Q: How does a nanobody grip a site that mixes greasy side chains with charged ones, spread across helices and loops? The target is bacterial 6-carboxy-5,6,7,8-tetrahydropterin synthase.

Target sequence: MANIYTDSMYEVTVQHTFSAAHAITLGGQAEPIHGHDWRVHVTLAGQSLDDDGLLCDFHAVEEALGAICQPFHNRSLNEITPFDRLNPTAELVARHIADRLALSKALSSDRLHIASVSVEEAPGCTATYRPERRP

Starting nanobody: QLQLVETGGGLVKPGGSLRLSCVVSGFISDNSALAWVRQAPGKELEWVSSIFWDGGYAYYEDSVKGRFTISTDNAKNTLYLQMSSLKPEDTAVYYCARISLSDSGRREFHWGQGTQVTVSS

In silico complex, binder last:
Amino acid sequence: MANIYTDSMYEVTVQHTFSAAHAITLGGQAEPIHGHDWRVHVTLAGQSLDDDGLLCDFHAVEEALGAICQPFHNRSLNEITPFDRLNPTAELVARHIADRLALSKALSSDRLHIASVSVEEAPGCTATYRPERRP
Amino acid sequence: QLQLVETGGGLVKPGGSLRLSCVVSGFISDNSALAWVRQAPGKELEWVSSIFWDGGYAYYEDSVKGRFTISTDNAKNTLYLQMSSLKPEDTAVYYCARISLSDSGRREFHWGQGTQVTVSS
């Protein structure tokens, strides 16, 4: 009997918030620094669950996400690597979080991957990064 | 080309200390993680500790928290693992690894040759 769930995906989402200021450079001109409450949503995906029916350890993922974001909290992003050299746009913040999380122990399993990272820098203003996944 | 060379392993009695070093030659991007991964006889690889190359977010496996300290010295291109209060269960080959992302977002591992740590009476 064919397994009707062979193409199924489980997803879980972990959220984190931090407060930070940033100044964006547009057309070579630095805009004034200003602050936001940043809301981050990380969506993880995989096809199989462990023996307890879980896709991942939420606590481990939340801990890693919190640690990745902690240097930004109550700071100017423009002073914190990599945004001391990169334009601290919501798009690049989302990419940075995805990259750091992908390198963490919480994502060490080959059965689990990052589907997306969304960063809301203001109500209704969200940038989403979707890492490319290749076989 | 990237090479990782571990040193500092050896035989030590329970309760003793060792410091492992991993000298990295070649380029390491700021967006890289470095890790210590061990394999005890007959066991699977176990992620012991990791740190971002810029020194951020030190991770420790629960069994080594409070006993092991990971650090980097970027001026010497060296990763360290200070191990104290060693137990027989810490006996393993310890590998240094550099973890990076390809352009496609896949994790890529570069491994050292490993150094043996034996904790025994």
């Amino acid at each position: 009997m064919a397994n009707i769930y062979t193409d199924s995906m489980y997803e879980v989402t972990v959220q984190h918030t931090f407060s930070a200021a940033h100044a964006i450079t547009l057309g070579g001109q630095a805009e004034p620094i200003h602050g936001h409450d940043w809301r981050v949503h990380v969506t993880l995906a995989g096809q199989s669950l462990d023996d307890d029916g879980l896709l991942c350890d939420f606590h481990a993922v939340e801990e890693a996400l919190g640690a990745i974001c902690q240097p930004f909290h109550n700071r100017s992003l423009n002073e914190i690597t990599p945004f001391d050299r990169l334009n601290p746009t919501a798009e690049l913040v989302a990419r940075h979080i995805a990259d750091r999380l992908a390198l963490s122990k919480a994502l060490s399993s080959d059965r689990l991957h990052i589907a997306s990272v969304s960063v809301e820098e203001a109500p209704g203003c969200t940038a989403t990064y979707r890492p490319e996944r290749r076989p | 080309q990237l090479q990782l060379v571990e040193t500092g392993g050896g035989l030590v009695k329970p309760g003793g200390s060792l410091r492992l070093s991993c000298v990295v030659s070649g380029f390491i991007s700021d967006n890289s993680a470095l890790a210590w991964v061990r394999q005890a006889p007959g066991k699977e690889l176990e992620w012991v500790s990791s740190i971002f190359w810029d020194g951020g977010y030190a991770y420790y496996e629960d069994s080594v928290k409070g006993r092991f300290t990971i650090s980097t010295d970027n001026a010497k291109n060296t990763l360290y693992l200070q191990m104290s209060s060693l137990k027989p269960e810490d006996t393993a080959v310890y590998y240094c690894a550099r973890i990076s992302l390809s352009d496609s977002g896949r994790r890529e591992f570069h491994w050292g040759q490993g150094t043996q740590v034996t904790v025994s009476s």

A: It has to bury nonpolar surface while finding partners for polar groups that lose their water. Every structure and outcome discussed here is a computer prediction, not a measurement. Each step alters the best binder so far, called the template. Numbering runs sequentially along each chain, without an antibody scheme.

Q: In the binder's CDR2 loop, Phe52 lies against target Arg100 and Leu103, and Tyr57 against target Ala64 and Ala67. Is binding better after Phe52→Leu + Tyr57→His, or not?

A: Not. It's predicted to be far worse, and no reliable bound arrangement emerges. The smaller side chains may cover the helices poorly, though neither can be blamed alone.

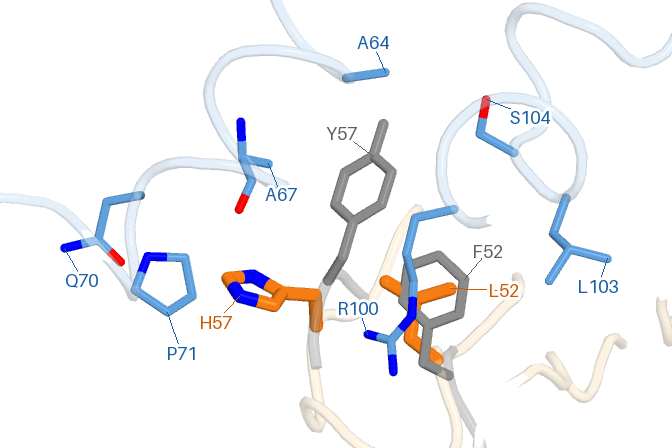
Phe52→Leu + Tyr57→His overlaid on the template's pose near target Ala64, Ala67, Arg100 and Leu103, with old side chains gray, new ones orange and target residues blue. The close-ups each come from a single predicted structure, whose polar contacts are dashed; the discussion ignores those that don't recur across predictions.

Q: Binder Ile99, in CDR3, touches target Leu103. What happens to affinity with Ile99→Tyr?

A: Predicted affinity falls sharply, and the binder's placement becomes uncertain. A long aromatic side chain probably overfills the space that suits isoleucine.

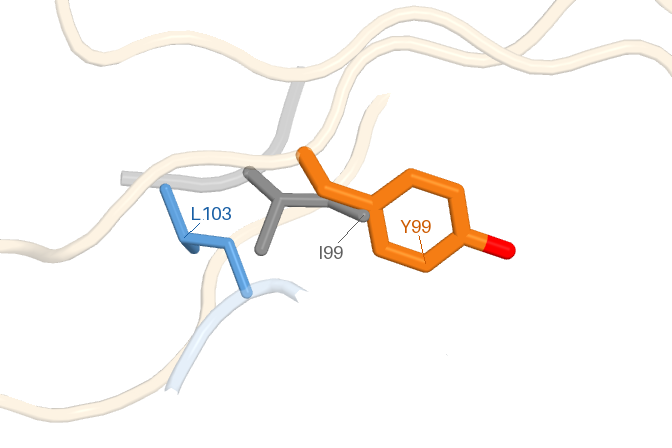
Ile99→Tyr beside target Leu103.

Q: Binder Asp54, in CDR2, forms a salt bridge with target Arg100, while binder Ser104, in CDR3, grazes target Glu132 and Arg134. Up, down, or flat: binding after Asp54→Leu + Ser104→Tyr?

A: Down, in the prediction. Leu54 meets target Thr81 and hydrogen-bonds to Arg100 through its backbone, and Tyr104 rests on target Arg134. These gains apparently cannot repay the lost salt bridge and binder Tyr57's lost contact with target Ala64.

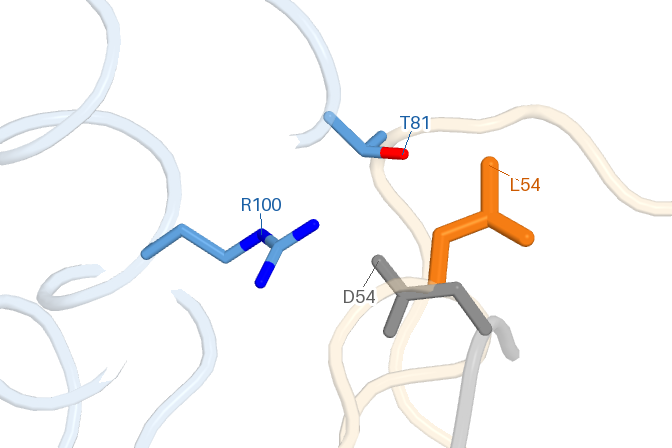
Asp54→Leu with target Thr81 and Arg100.

Q: Binder Ala33, in CDR1, just brushes target Leu103, and binder Leu101, in CDR3, sits against target Asp99, Ala102 and Leu103. How is the thermodynamic favourability of binding affected by Ala33→Thr + Leu101→Lys?

A: It is computed to go down steeply, leaving no trustworthy complex. Burying lysine's charge in a partly nonpolar patch is a plausible cost, but threonine may contribute.

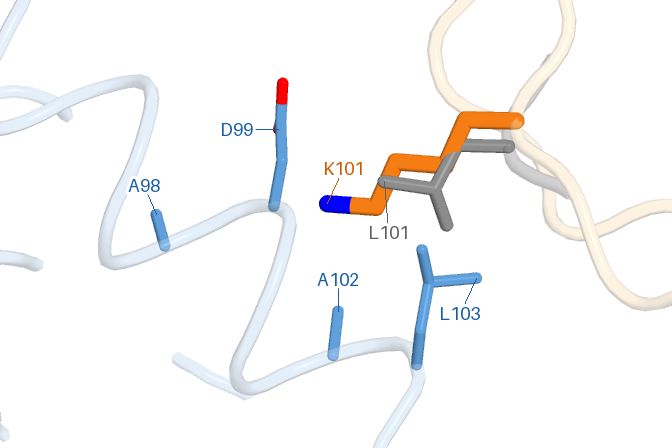
Leu101→Lys overlaid on the template's pose near target Asp99, Ala102 and Leu103.

Q: Binder Arg107, in CDR3, hydrogen-bonds to the backbone of target Leu107 and Ser108 and leans on that serine. Would the binder bind better or worse after Arg107→Trp?

A: Much worse, by prediction, with no dependable contacts to inspect. Tryptophan likely cannot reproduce arginine's flexible reach and fan of hydrogen-bond donors.

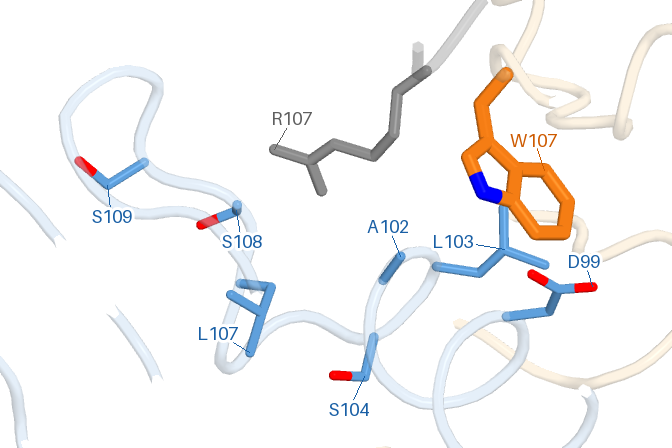
Arg107→Trp overlaid on the template's pose near target Leu103, Leu107 and Ser108.

Q: Neighbouring binder Arg106 lies along target Arg134. Is binding better after Arg106→Trp + Arg107→Val, or not?

A: Not. It's modelled as far worse, with no settled position on the target. Valine's side chain cannot make Arg107's hydrogen bonds, which may suffice as an explanation; the effect at 106 isn't isolated.

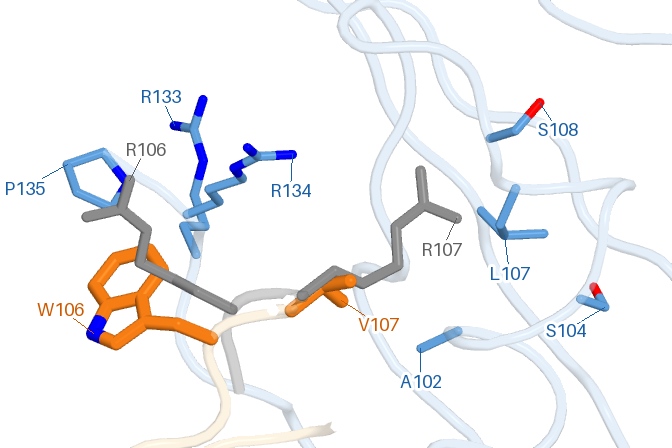
Arg106→Trp + Arg107→Val near target Leu107, Ser108 and Arg134.

Q: What happens to affinity when Leu101→Lys + Arg107→Tyr replaces both the leucine on target Leu103 and the arginine on target Ser108?

A: Expected affinity falls a long way, and the docking is unreliable. Lost nonpolar packing and lost hydrogen bonds could both be responsible.

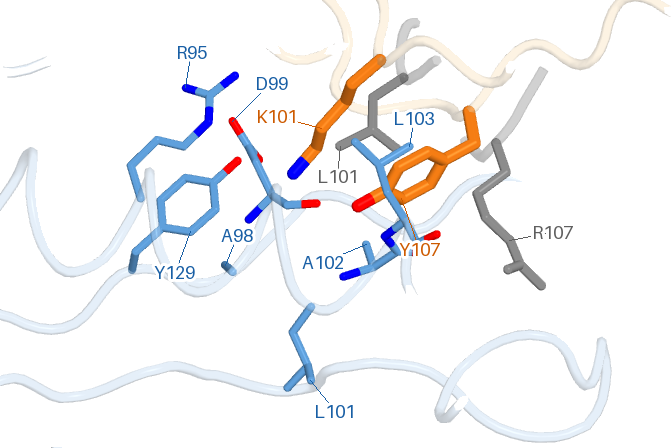
Leu101→Lys + Arg107→Tyr overlaid on the template's pose near target Asp99, Ala102, Leu103 and Tyr129.

Q: Take binder Asp54, the partner of target Arg100, by itself. Up, down, or flat after Asp54→Trp?

A: Far down, as modelled, with no convincing complex. This change removes the charge and adds bulk. Since the leucine variant also fares worse, the salt bridge probably matters.

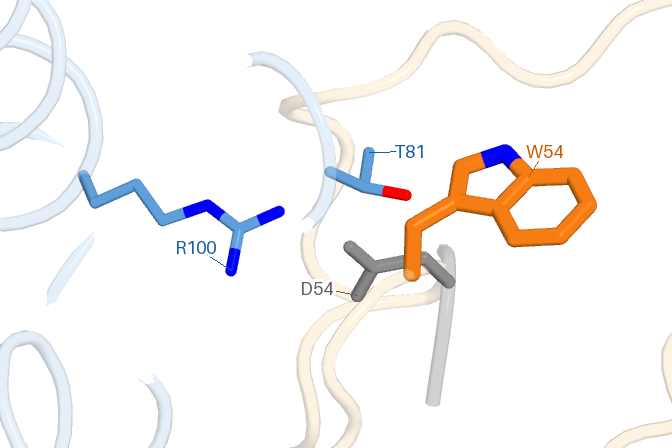
Asp54→Trp with target Thr81 and Arg100.

Q: How is the favourability of binding affected by Leu101→His alone, where leucine covers target Asp99, Ala102 and Leu103?

A: It goes down greatly in the prediction, and the interface is left undefined. Like the lysine variants, this suggests that the patch prefers a nonpolar side chain, despite the aspartate.

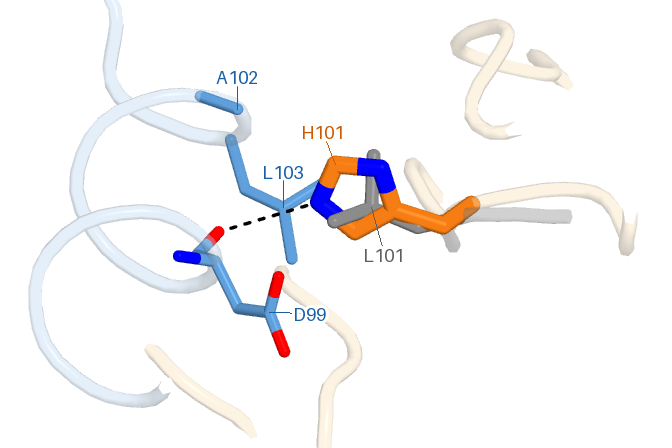
Leu101→His beside target Asp99, Ala102 and Leu103.

Q: In CDR2, binder Trp53 has no consistent target contact, and Tyr59 rests on target Lys105. Would binding be better or worse after Trp53→Pro + Tyr59→Glu?

A: Better, by prediction, so both changes enter the template. Glu59 lies against target Ser104 and Lys105 and hydrogen-bonds to the lysine's backbone, while binder Asp62 gains a salt bridge to that lysine. Binder Asn31 and Arg107 gain packing on target Asp99 and Leu103, respectively, though binder Trp47 leaves target Ser108 and Arg107 loses its bond to target Leu107. Acidic surroundings plausibly suit the lysine. Pro53 has no lasting contact either, but might help shape the loop.

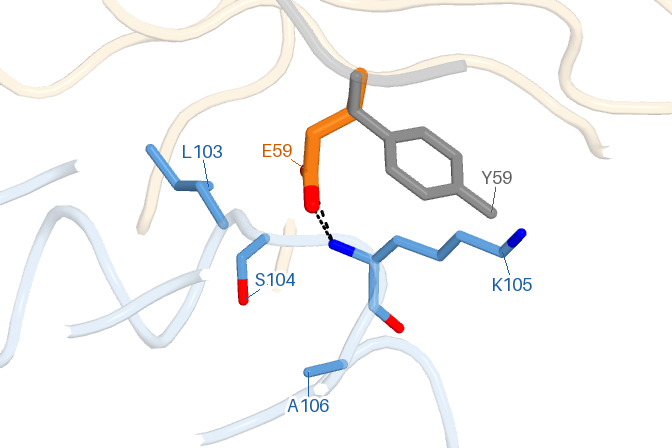
Tyr59→Glu with target Ser104 and Lys105.

Q: Binder Ala33 now sits against target Leu103, and Glu59 holds target Lys105. Is binding better after Ala33→Leu + Glu59→Tyr, or not?

A: Not. It's predicted to be worse. Leu33 still touches Leu103 and Tyr59 touches Lys105, but the bond to the lysine's backbone disappears, along with binder Asp62's salt bridge and Asn31's hold on target Asp99. Glutamate may support that network, although the leucine could also disturb it.

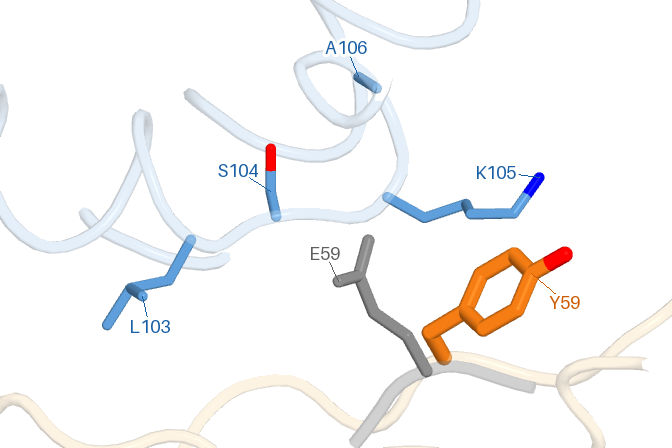
Glu59→Tyr with target Ser104 and Lys105.

Q: Binder Asp30, in CDR1, makes a salt bridge with target Arg85. What happens to affinity with Asp30→Glu?

A: Computed affinity holds roughly steady, and the template keeps aspartate. Glu30 gives up the bridge, touches target Thr81 and hydrogen-bonds through its own backbone to target Arg100, apparently an even trade.

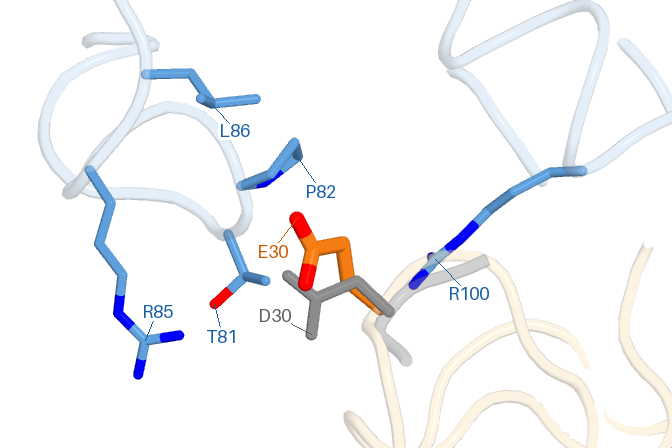
Asp30→Glu near target Thr81, Arg85 and Arg100.

Q: Binder Asn31, in CDR1, touches and hydrogen-bonds to target Asp99, while Asp54 pairs with target Arg100. Up, down, or flat after Asn31→Phe + Asp54→Leu?

A: Predicted binding is far down, without a credible bound geometry. Both side chains become greasy, probably leaving the target's charges poorly partnered.

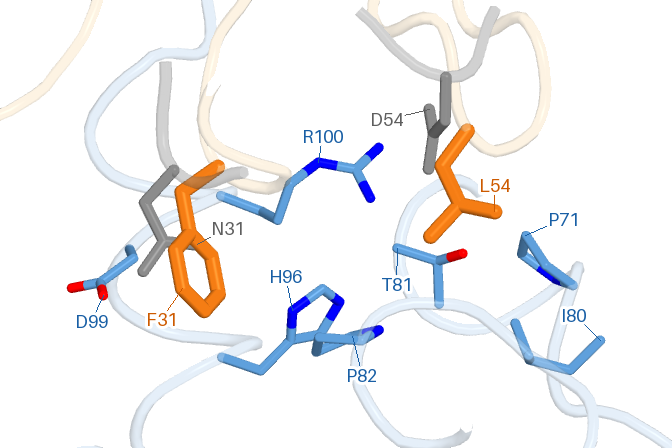
Asn31→Phe + Asp54→Leu near target Thr81, His96, Asp99 and Arg100.

Q: Binder Gly56, in CDR2, makes no regular contact, and Gly105, in CDR3, only skims target Glu132. How is the favourability of binding affected by Gly56→Asn + Gly105→Asn?

A: It goes up in the prediction, and both join the template. Asn105 rests on target Pro131 and hydrogen-bonds to the backbone of Glu132, whereas Asn56 scarcely reaches target Pro71. The contacts suggest a new foothold for CDR3, but the two contributions aren't separated.

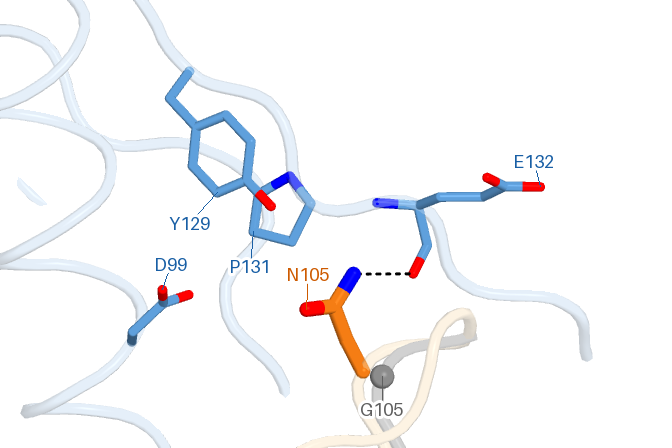
Gly105→Asn with target Pro131 and Glu132.

Q: Binder Tyr57 still covers target Ala64 and Ala67. Would binding be better or worse after Tyr57→Met?

A: Better, as modelled, and the template takes methionine. It keeps target Ala64 and exchanges Ala67 for Ile68 and Ser104. A flexible nonpolar chain may follow this surface more closely than a rigid ring.

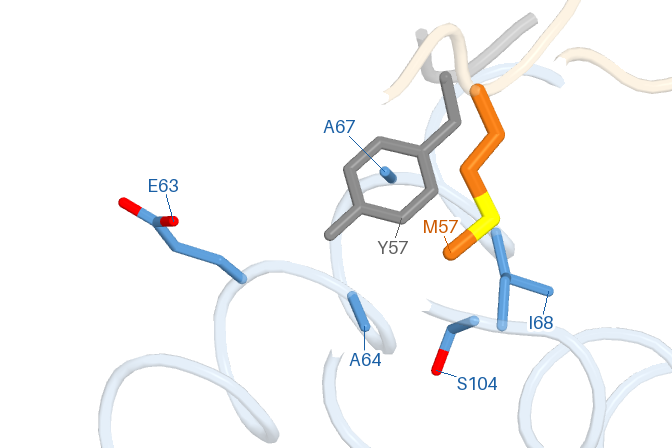
Tyr57→Met among target Ala64, Ala67, Ile68 and Ser104.

Q: In this template, binder Ala33 still meets target Leu103, and Glu59 meets target Ser104 and Lys105. Is binding better after Ala33→Leu + Glu59→Tyr here, or not?

A: Not. It's expected to be far worse, and the binder cannot be placed reliably. The network around target Lys105 may suffer again, but the contacts don't explain why the penalty is larger here.

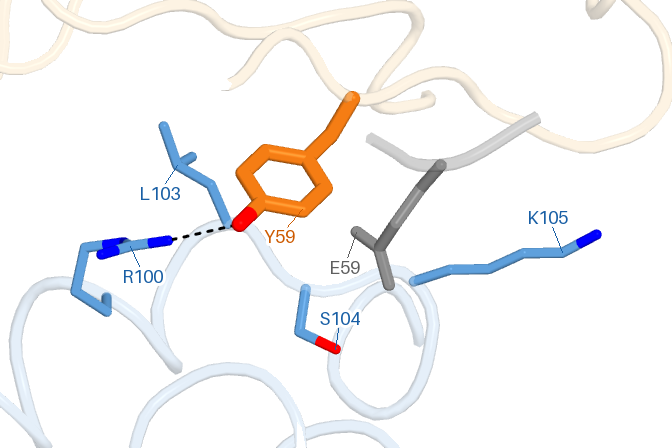
Glu59→Tyr near target Arg100, Leu103, Ser104 and Lys105.

Q: Which design comes out best overall?

A: The one carrying Trp53→Pro + Gly56→Asn + Tyr57→Met + Tyr59→Glu + Gly105→Asn. It is predicted to bind far better than the starting nanobody, with a confidently modelled interface.

Final sequence: QLQLVETGGGLVKPGGSLRLSCVVSGFISDNSALAWVRQAPGKELEWVSSIFPDGNMAEYEDSVKGRFTISTDNAKNTLYLQMSSLKPEDTAVYYCARISLSDSNRREFHWGQGTQVTVSS

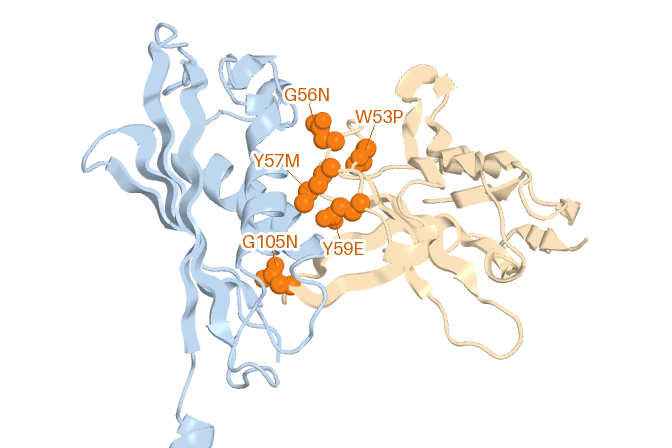
The whole final complex, with the target pale blue, the binder pale orange and side chains that differ from the start as orange spheres.

Q: What does this target want from a binder?

A: The predictions favour a snug nonpolar centre around target Leu103, supplied by binder Ala33, Phe52 and Leu101, with isoleucine retained at 99. Beside it, they favour flexible Met57 against target Ala64 and Ile68.

Around that centre, they favour acids facing the target's basic residues: binder Asp30 at Arg85, Asp54 at Arg100, and Glu59 with framework Asp62 at Lys105. Framework Trp47 and the backbone of Tyr60 also engage that lysine. Hydrogen-bonding side chains complete the rim. In the final model, binder Asn31 bonds to target His96 and Arg100, Asn105 to the backbone of target Glu132, and Arg107 to the backbone of target Ala102 and Ser104.

The clearest things to avoid come from single changes in the binder: tyrosine at 99, histidine at 101, and tryptophan at 54 or 107. Paired changes also caution against lysine at 101, greasy replacements at 31 and 54, and enlarging Ala33 while giving up Glu59. Across this site, predicted binding appears to depend more on matching shape and polarity than on adding hydrophobic bulk.